# Shaping a nanobody against a Paenibacillus STAS/SEC14 domain

The target was a STAS/SEC14 domain-containing protein from Paenibacillus, possibly a single domain of it, and the site was a patch of helical surface. The binder was a 113-residue nanobody (VHH). All structures and binding effects here were model predictions, so experiments might show something different.

Target sequence: MSSNTVIEIDKAKKVVHAVLDGFPAPDAAAKTLQNYNNIVGGIDAKEYSLLIDCAKMGVFQPESVPALEKLFKLYMETGFKHVVFVNPTNTVAAMQLRRIARGVQGFTGQFVDSAEKAWEVCAK

Starting nanobody: QVQLQESGGGLVQAGGSLRLSCAASGNNFSKHIMGWYRQAPGKEREFVAAILLNILEIYADSVKGRFTISRDNAKNTVYLQMNSLKPEDTAVYYCASDIEDYWGQGTQVTVSS

The two are predicted to dock like this:
């Protein structure tokens, strides 16, 4: 299955913008992770915000939980100024993500209900 | 520049275990994604596993649950622990840095029936 995850950088607004709406095949996931690593390696992460748009994320299976926990841990350890998640519109998926966040030590991400609100938080 | 040297390959019976090592040289080992690929005779090279930091591991479906990737940043070394080996795991295993940017010479793994 092709990856639906996209990671881009907006240097003018100092936002790294990711869309998280599925689970790509392993080799595609590895390439997406390399793109993330390249982006954050080329900036001073503490001056940037990370915006993760989960609006289209569906309900996911229990075996996906460990990978998402590790991904959230990576986001926390990168050292962004703000980490902001757009809640899935699917309420069960939103509850699943919040459960994952509660299990991640040191989680300081903010959940908001729209991309517009997420960009407002990143601008602070 | 990154230079990579694999070791630990060999002949093993099905159901057995083997641990591959990859010694890396160069700057900033801890910041690189390290990974393993394999290529069986007559087949395309395929992804096996990758690791970023000591946080996030990705595995091909065919090895998930049997193989474990890990790294020791103090020794600039990445490992692949291979358990429950099958004849279809027979291949040359390549260590890679930054997915497809740098490759080692490869180490042969042969799993006999």
């Amino acid at each position: 299955m092709s990856s639906n995850t996209v990671i881009e950088i907006d240097k003018a607004k100092k936002v790294v913008h990711a869309v998280l709406d599925g689970f790509p095949a392993p080799d595609a996931a590895a390439k997406t992770l390399q793109n993330y690593n390249n982006i954050v390696g080329g900036i001073d992460a503490k001056e940037y915000s990370l915006l993760i748009d989960c609006a289209k994320m569906g309900v996911f299976q229990p075996e996906s939980v460990p990978a998402l926990e590790k991904l959230f841990k990576l986001y926390m350890e990168t050292g962004f100024k703000h980490v902001v998640f757009v809640n899935p519109t699917n309420t069960v998926a939103a509850m699943q993500l919040r459960r994952i966040a509660r299990g991640v030590q040191g989680f300081t991400g903010q959940f908001v209900d729209s991309a517009e609100k997420a960009w407002e938080v990143c601008a602070k | 520049q990154v230079q990579l040297q694999e070791s630990g390959g060999g002949l093993v019976q099905a159901g057995g275990s083997l641990r591959l090592s990859c010694a890396a040289s160069g700057n900033n080992f801890s910041k690189h994604i390290m990974g393993w690929y394999r290529q069986a005779p007559g087949k395309e090279r395929e992804f096996v596993a990758a690791i970023l930091l000591n946080i996030l591991e990705i595995y091909a479906d065919s090895v998930k649950g049997r193989f474990t990737i890990s790294r020791d940043n103090a020794k600039n070394t990445v490992y692949l622990q291979m358990n429950s080996l099958k004849p279809e795991d027979t291949a040359v295993y390549y260590c890679a840095s930054d997915i497809e940017d740098y490759w080692g010479q490869g180490t042969q793994v042969t799993v006999s029936s």

Numbering ran sequentially along each chain, with no antibody scheme applied. The target's site comprised one stretch from P26 to N37 and another from K70 to E77. Binder residues 33 and 99 lay against the first stretch, as did framework F47, while CDR2 spanned both. The backbone of binder K31 hydrogen-bonded to target N37, and salt bridges joined binder E57 to target K70 and binder E100 to target K31.

Each variant was built on, and compared with, the best design up to that point, called the template.

## The loops around target L33 and Q34

I33Q/I99F made predicted binding much weaker. In the template, binder I33 in CDR1 rested against target L33 and Q34, and binder I99 in CDR3 against target A30 and Q34. The variant could not be placed reliably on the target. Glutamine may have been too polar beside a leucine, or phenylalanine too bulky against the helix, but the two effects could not be separated.

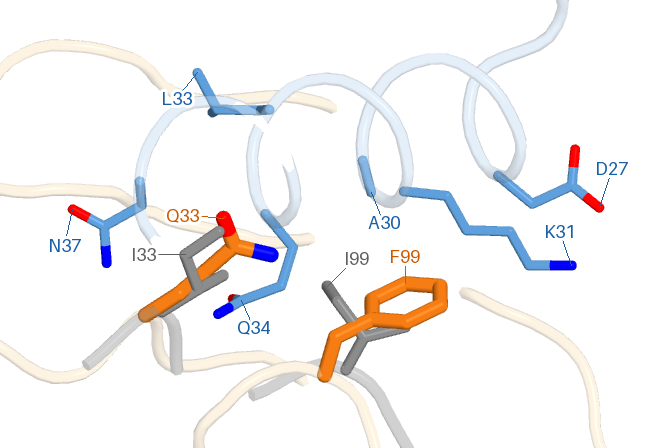
The I33Q/I99F replacements near target A30, L33 and Q34, with old side chains in gray, new ones in orange and target residues in blue. These views use one predicted model apiece and draw its polar contacts as dashes; the text counts only contacts that most of the models share.

In the L56V variant, predicted recognition of the target was better than in the template. Binder L56 in CDR2 had contacted target L33, K70 and L71. Valine kept L33 and K70 but exchanged L71 for L74, and binder L52 gained a contact with target N37. The shorter hydrophobic side chain may have let the loop settle more comfortably across both stretches. This variant became the template.

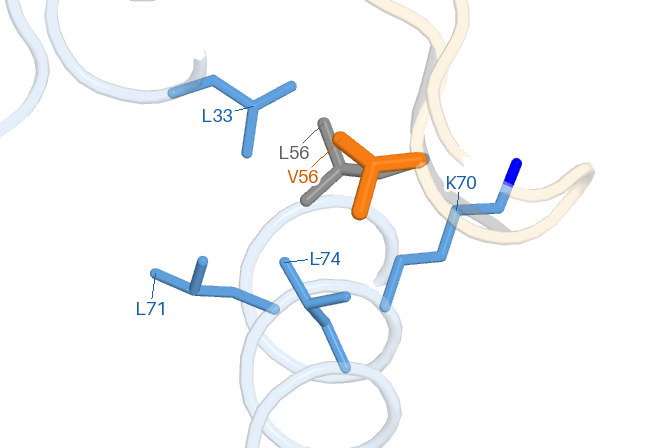
The L56V replacement with target L33, K70, L71 and L74.

Once H32R/I99L was introduced, the modelled interaction strengthened. Binder residue 32 in CDR1 only grazed target N37, whether it was histidine or arginine. At binder position 99, leucine retained target A30 and Q34 and also reached K31, whose long side chain offers nonpolar surface below its charge. That contact was a possible contributor, though neither replacement could be credited alone. Both were carried forward.

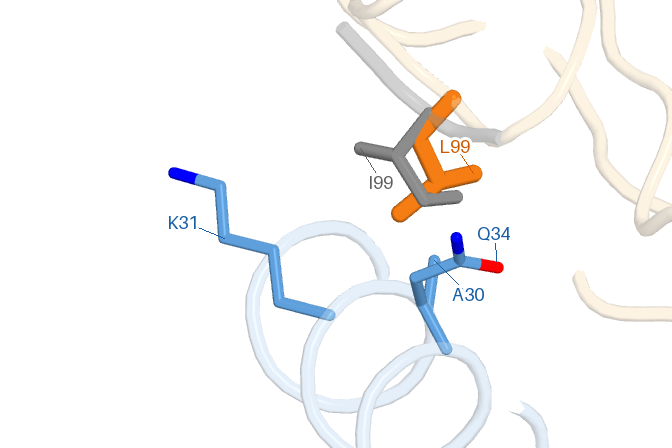
The I99L replacement with target A30, K31 and Q34.

## CDR2 and CDR3 along the helices

For L53F, the predicted outcome was essentially unchanged affinity. Binder L53 in CDR2 had hardly reached target L74, whereas phenylalanine lay against it. An aromatic ring is a reasonable partner for leucine, but the added contact brought no evident benefit, perhaps because binder L52, I55 and V56 already covered that residue. The template kept L53.

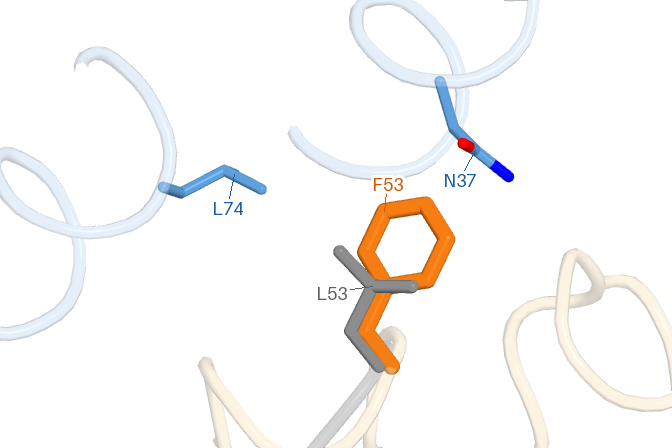
The L53F replacement with target N37 and L74.

With I58L, the binder was expected to rank below the template. Binder I58 in CDR2 fitted against target P26, A29, A30 and L33, a thoroughly nonpolar patch. Leucine held only A29 and A30. Since the two side chains are isomers, the difference probably lay in shape: leucine branches one carbon farther from the backbone. I58 stayed.

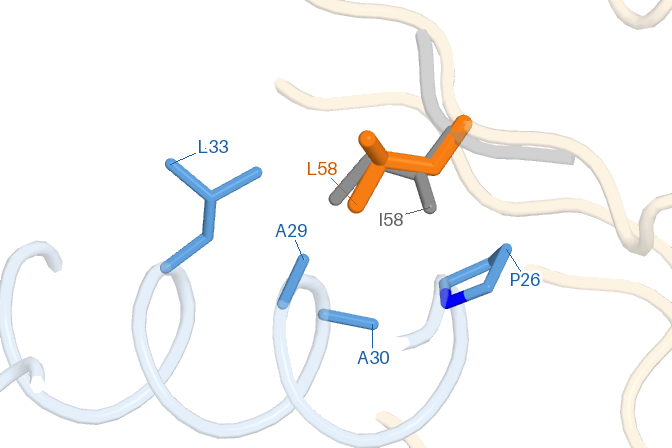
The I58L replacement with target P26, A29, A30 and L33.

Introducing D98W sharply lowered the computed affinity. Binder D98 in CDR3 made only marginal contact with target Q34 in this template, yet tryptophan left the complex without a dependable predicted arrangement. So light a contact did not explain the loss. The large ring may have crowded the interface or disturbed the short CDR3 loop, and it was not kept.

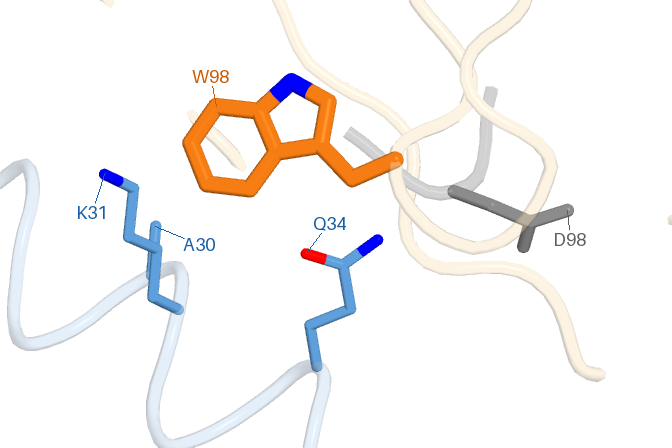
The D98W replacement with target A30, K31 and Q34.

I58M made predicted binding far weaker. Methionine preserved the contacts with target A29, A30 and L33 and lost P26. It thus kept more of isoleucine's partners than leucine had, yet fared worse, so the contacts did not account for the size of the drop. A flexible, unbranched chain may have suited the patch poorly. The template again retained I58.

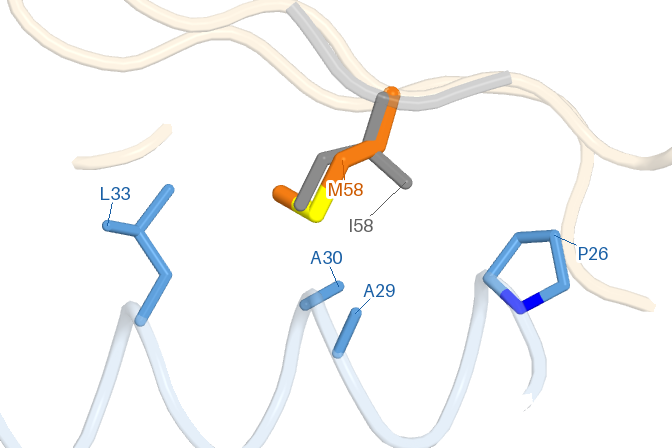
The I58M replacement with target P26, A29, A30 and L33.

In the Y59F/L99I variant, modelled recognition was about equal to that of the template. Binder residue 59 in CDR2 merely brushed target P26, with or without its hydroxyl group. Returning binder position 99 to isoleucine gave up target K31 while keeping A30 and Q34, which suggested that the K31 contact mattered little by itself. Neither replacement was adopted.

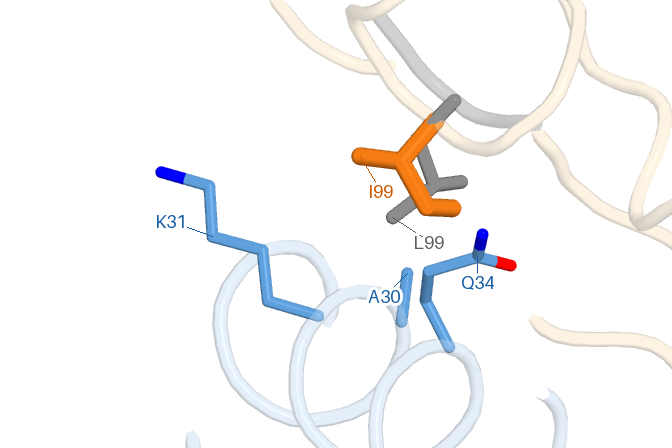
The L99I replacement with target A30, K31 and Q34.

Once V56F/L99P was introduced, the predicted interaction weakened severely. Binder V56 had nestled among target L33, K70 and L74, and binder L99 had covered target A30, K31 and Q34, but no trustworthy complex emerged for the variant. Phenylalanine may have overfilled a space where valine had outperformed leucine, while proline could have distorted the CDR3 backbone. Either or both might have been responsible, and the template stood.

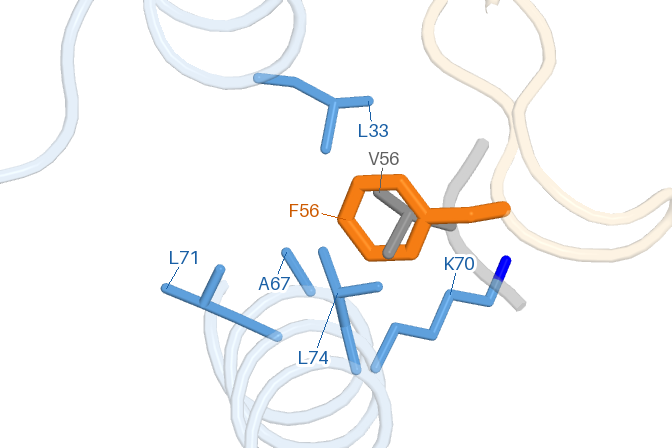
The V56F replacement with target L33, A67, K70, L71 and L74.

## CDR1 and its neighboring loops

For I33L/L53K, the prediction was a gain of affinity. Leucine at binder position 33 met target L33 and Q34 just as isoleucine had, and lysine at binder position 53 stayed as marginal to target L74 as the leucine before it. The contacts therefore did not explain the gain. A subtly better fit at 33 or a more soluble side chain at the rim were both possibilities. The pair entered the template together.

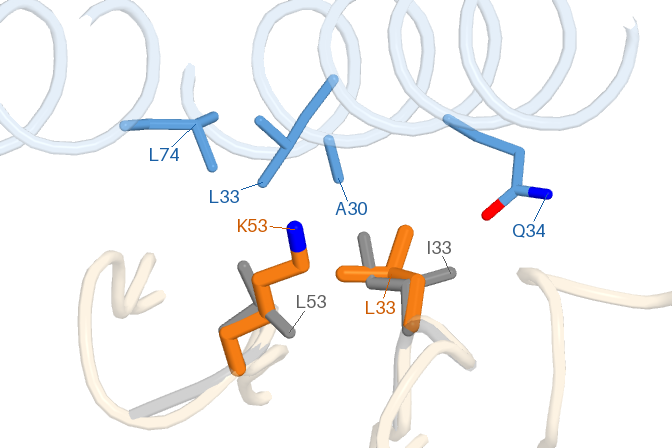
The I33L/L53K replacements with target A30, L33, Q34 and L74.

With L99I alone, the binder was predicted to rank alongside the new template. This time isoleucine reached target A30, K31 and Q34, as leucine did, and binder D98 moved against target Q34. The position appeared to accept either branched hydrophobic side chain, and L99 remained.

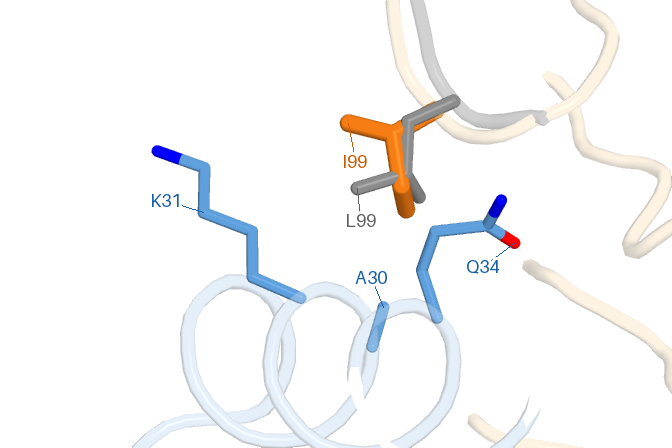
The L99I replacement with target A30, K31 and Q34.

Introducing L33A/Y59F into the binder lowered its predicted affinity. Alanine at binder position 33 no longer reached target L33 and only skimmed Q34 and N37, while binder L99 lost target K31. Binder residue 59 remained at the fringe of target P26. Because Y59F had been part of a neutral pair earlier, the missing hydrophobic bulk at 33 was the likelier cause, although it was not tested alone. The template was unchanged.

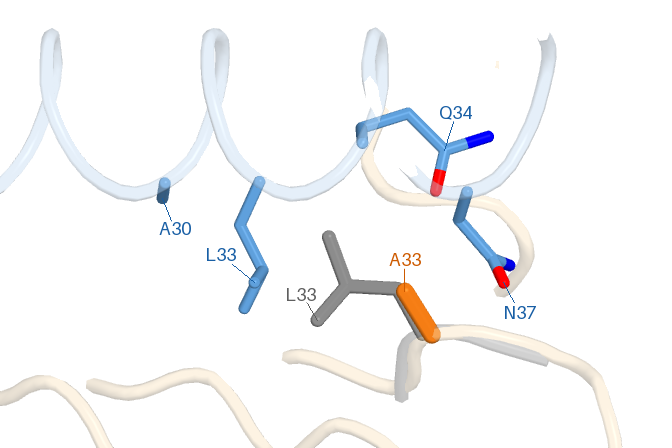
The L33A replacement with target A30, L33, Q34 and N37.

## The CDR2 tip and the flanks of the site

I55D/Y59E made computed binding much weaker. Binder I55, at the tip of CDR2, had lain across target K73, L74 and E77, while binder Y59 was peripheral to target P26. The variant had no convincing docked position. Aspartate might have paired with target K73, but it would also have removed hydrophobic cover from L74 and brought a negative charge near E77. Y59E could have contributed too, and both were discarded.

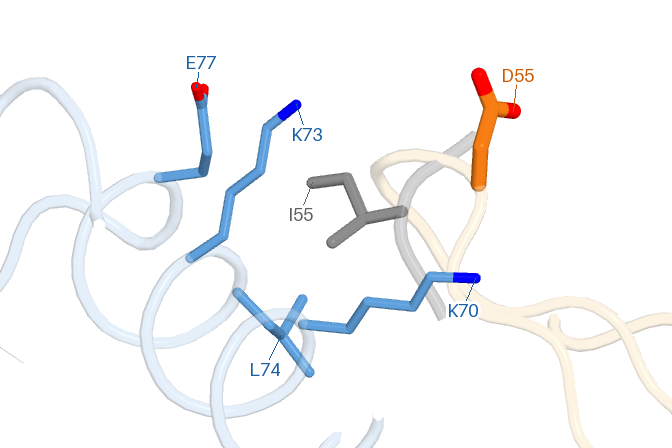
The I55D replacement, with the variant laid onto the template's pose, beside target K70, K73, L74 and E77.

In the I55W/L99N variant, predicted recognition was poorer than in the template. Tryptophan kept target K73, L74 and E77 and added K70, and binder K53 came against target L74. However, binder V56 lost target K70 and L74, and binder L52 lost target N37. Asparagine at binder position 99 gave up target A30, kept K31 and Q34, and formed a hydrogen bond with Q34 involving the backbone. The new contacts apparently did not repay the lost packing, though the blame could not be divided between the replacements. Neither was kept.

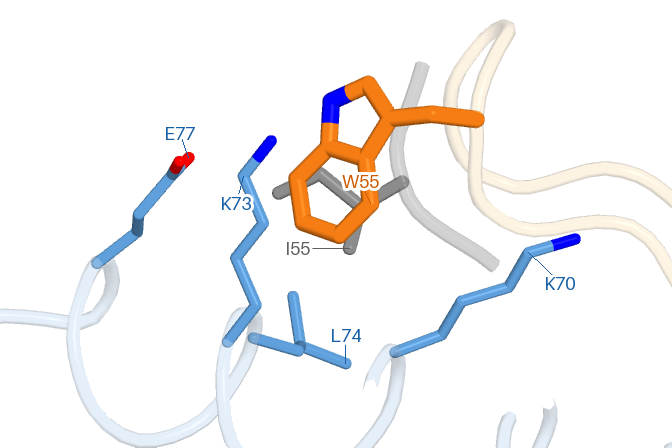
The I55W replacement with target K70, K73, L74 and E77.

Once R32H/L99I was introduced, the modelled interaction persisted about as before. Binder residue 32 still scarcely touched target N37, isoleucine at 99 maintained target A30, K31 and Q34, and binder D98 gained contact with target Q34. This variant reversed the earlier favorable pair without a clear penalty, so that gain may have depended on the surrounding sequence. R32 and L99 stayed.

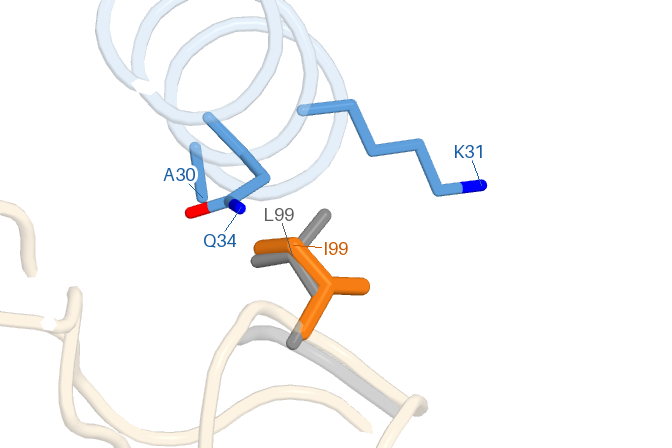
The L99I replacement with target A30, K31 and Q34.

For I58Y, the predicted outcome was no appreciable change in affinity. Tyrosine contacted target A29, A30 and L33 but not P26, the same pattern as the much poorer methionine. Losing P26 therefore could not by itself explain the earlier results at this position. A rigid, broad ring may have covered the patch about as well as compact isoleucine, which the template retained.

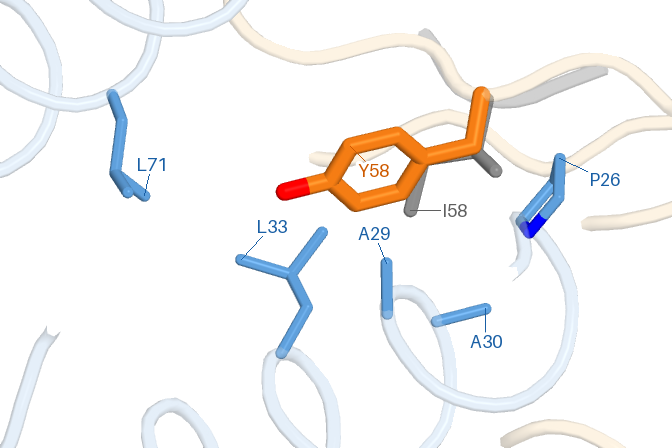
The I58Y replacement with target P26, A29, A30, L33 and L71.

## The resulting interface

The best design overall came from the I33L/L53K variant and carried H32R/I33L/L53K/L56V/I99L relative to the start. Its predicted binding was far better than that of the starting nanobody, and its interface was modelled with confidence.

Final nanobody: QVQLQESGGGLVQAGGSLRLSCAASGNNFSKRLMGWYRQAPGKEREFVAAILKNIVEIYADSVKGRFTISRDNAKNTVYLQMNSLKPEDTAVYYCASDLEDYWGQGTQVTVSS

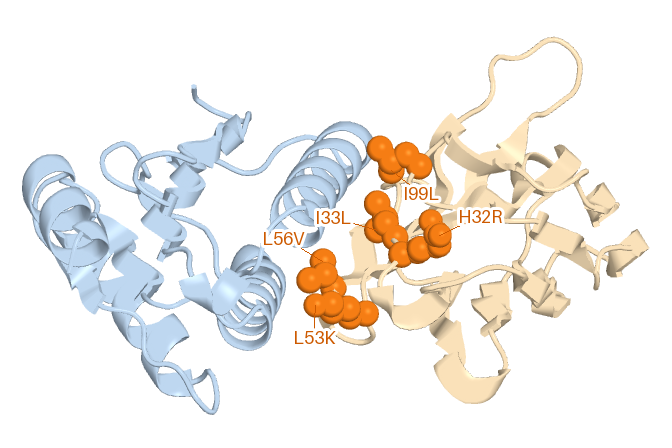
The whole final complex, with the target in pale blue, the binder in pale orange and the side chains that differ from the start as orange spheres.

## What the target wanted from a binder

The predictions favored medium-sized hydrophobic side chains spread over both helical stretches. Binder L33, L52, V56 and I58 converged on target L33, while binder L52, I55 and V56 covered target L74. Valine was preferred to leucine at 56, the only gain traced to a single replacement. Position 58 was sensitive to shape, accepting isoleucine or tyrosine but neither leucine nor methionine. Leucine and isoleucine both served at 99, and the better designs had leucine at 33 and isoleucine at 55.

Binder F47 against target P26, D27 and A30, the salt bridge from binder E57 to target K70, and the hydrogen bond from the binder K31 backbone to target N37 were present in both the starting and final designs, though those residues were never varied. Peripheral binder positions 32, 53 and 59 appeared to allow some latitude.

The predictions argued against tryptophan at binder position 98. With less certainty, because the replacements came in pairs, they also disfavored alanine or glutamine at 33, aspartate or tryptophan at 55, phenylalanine at 56, glutamate at 59, and phenylalanine, proline or asparagine at 99. Across the series, a well-matched nonpolar side chain seemed to count for more than extra bulk or additional contacts.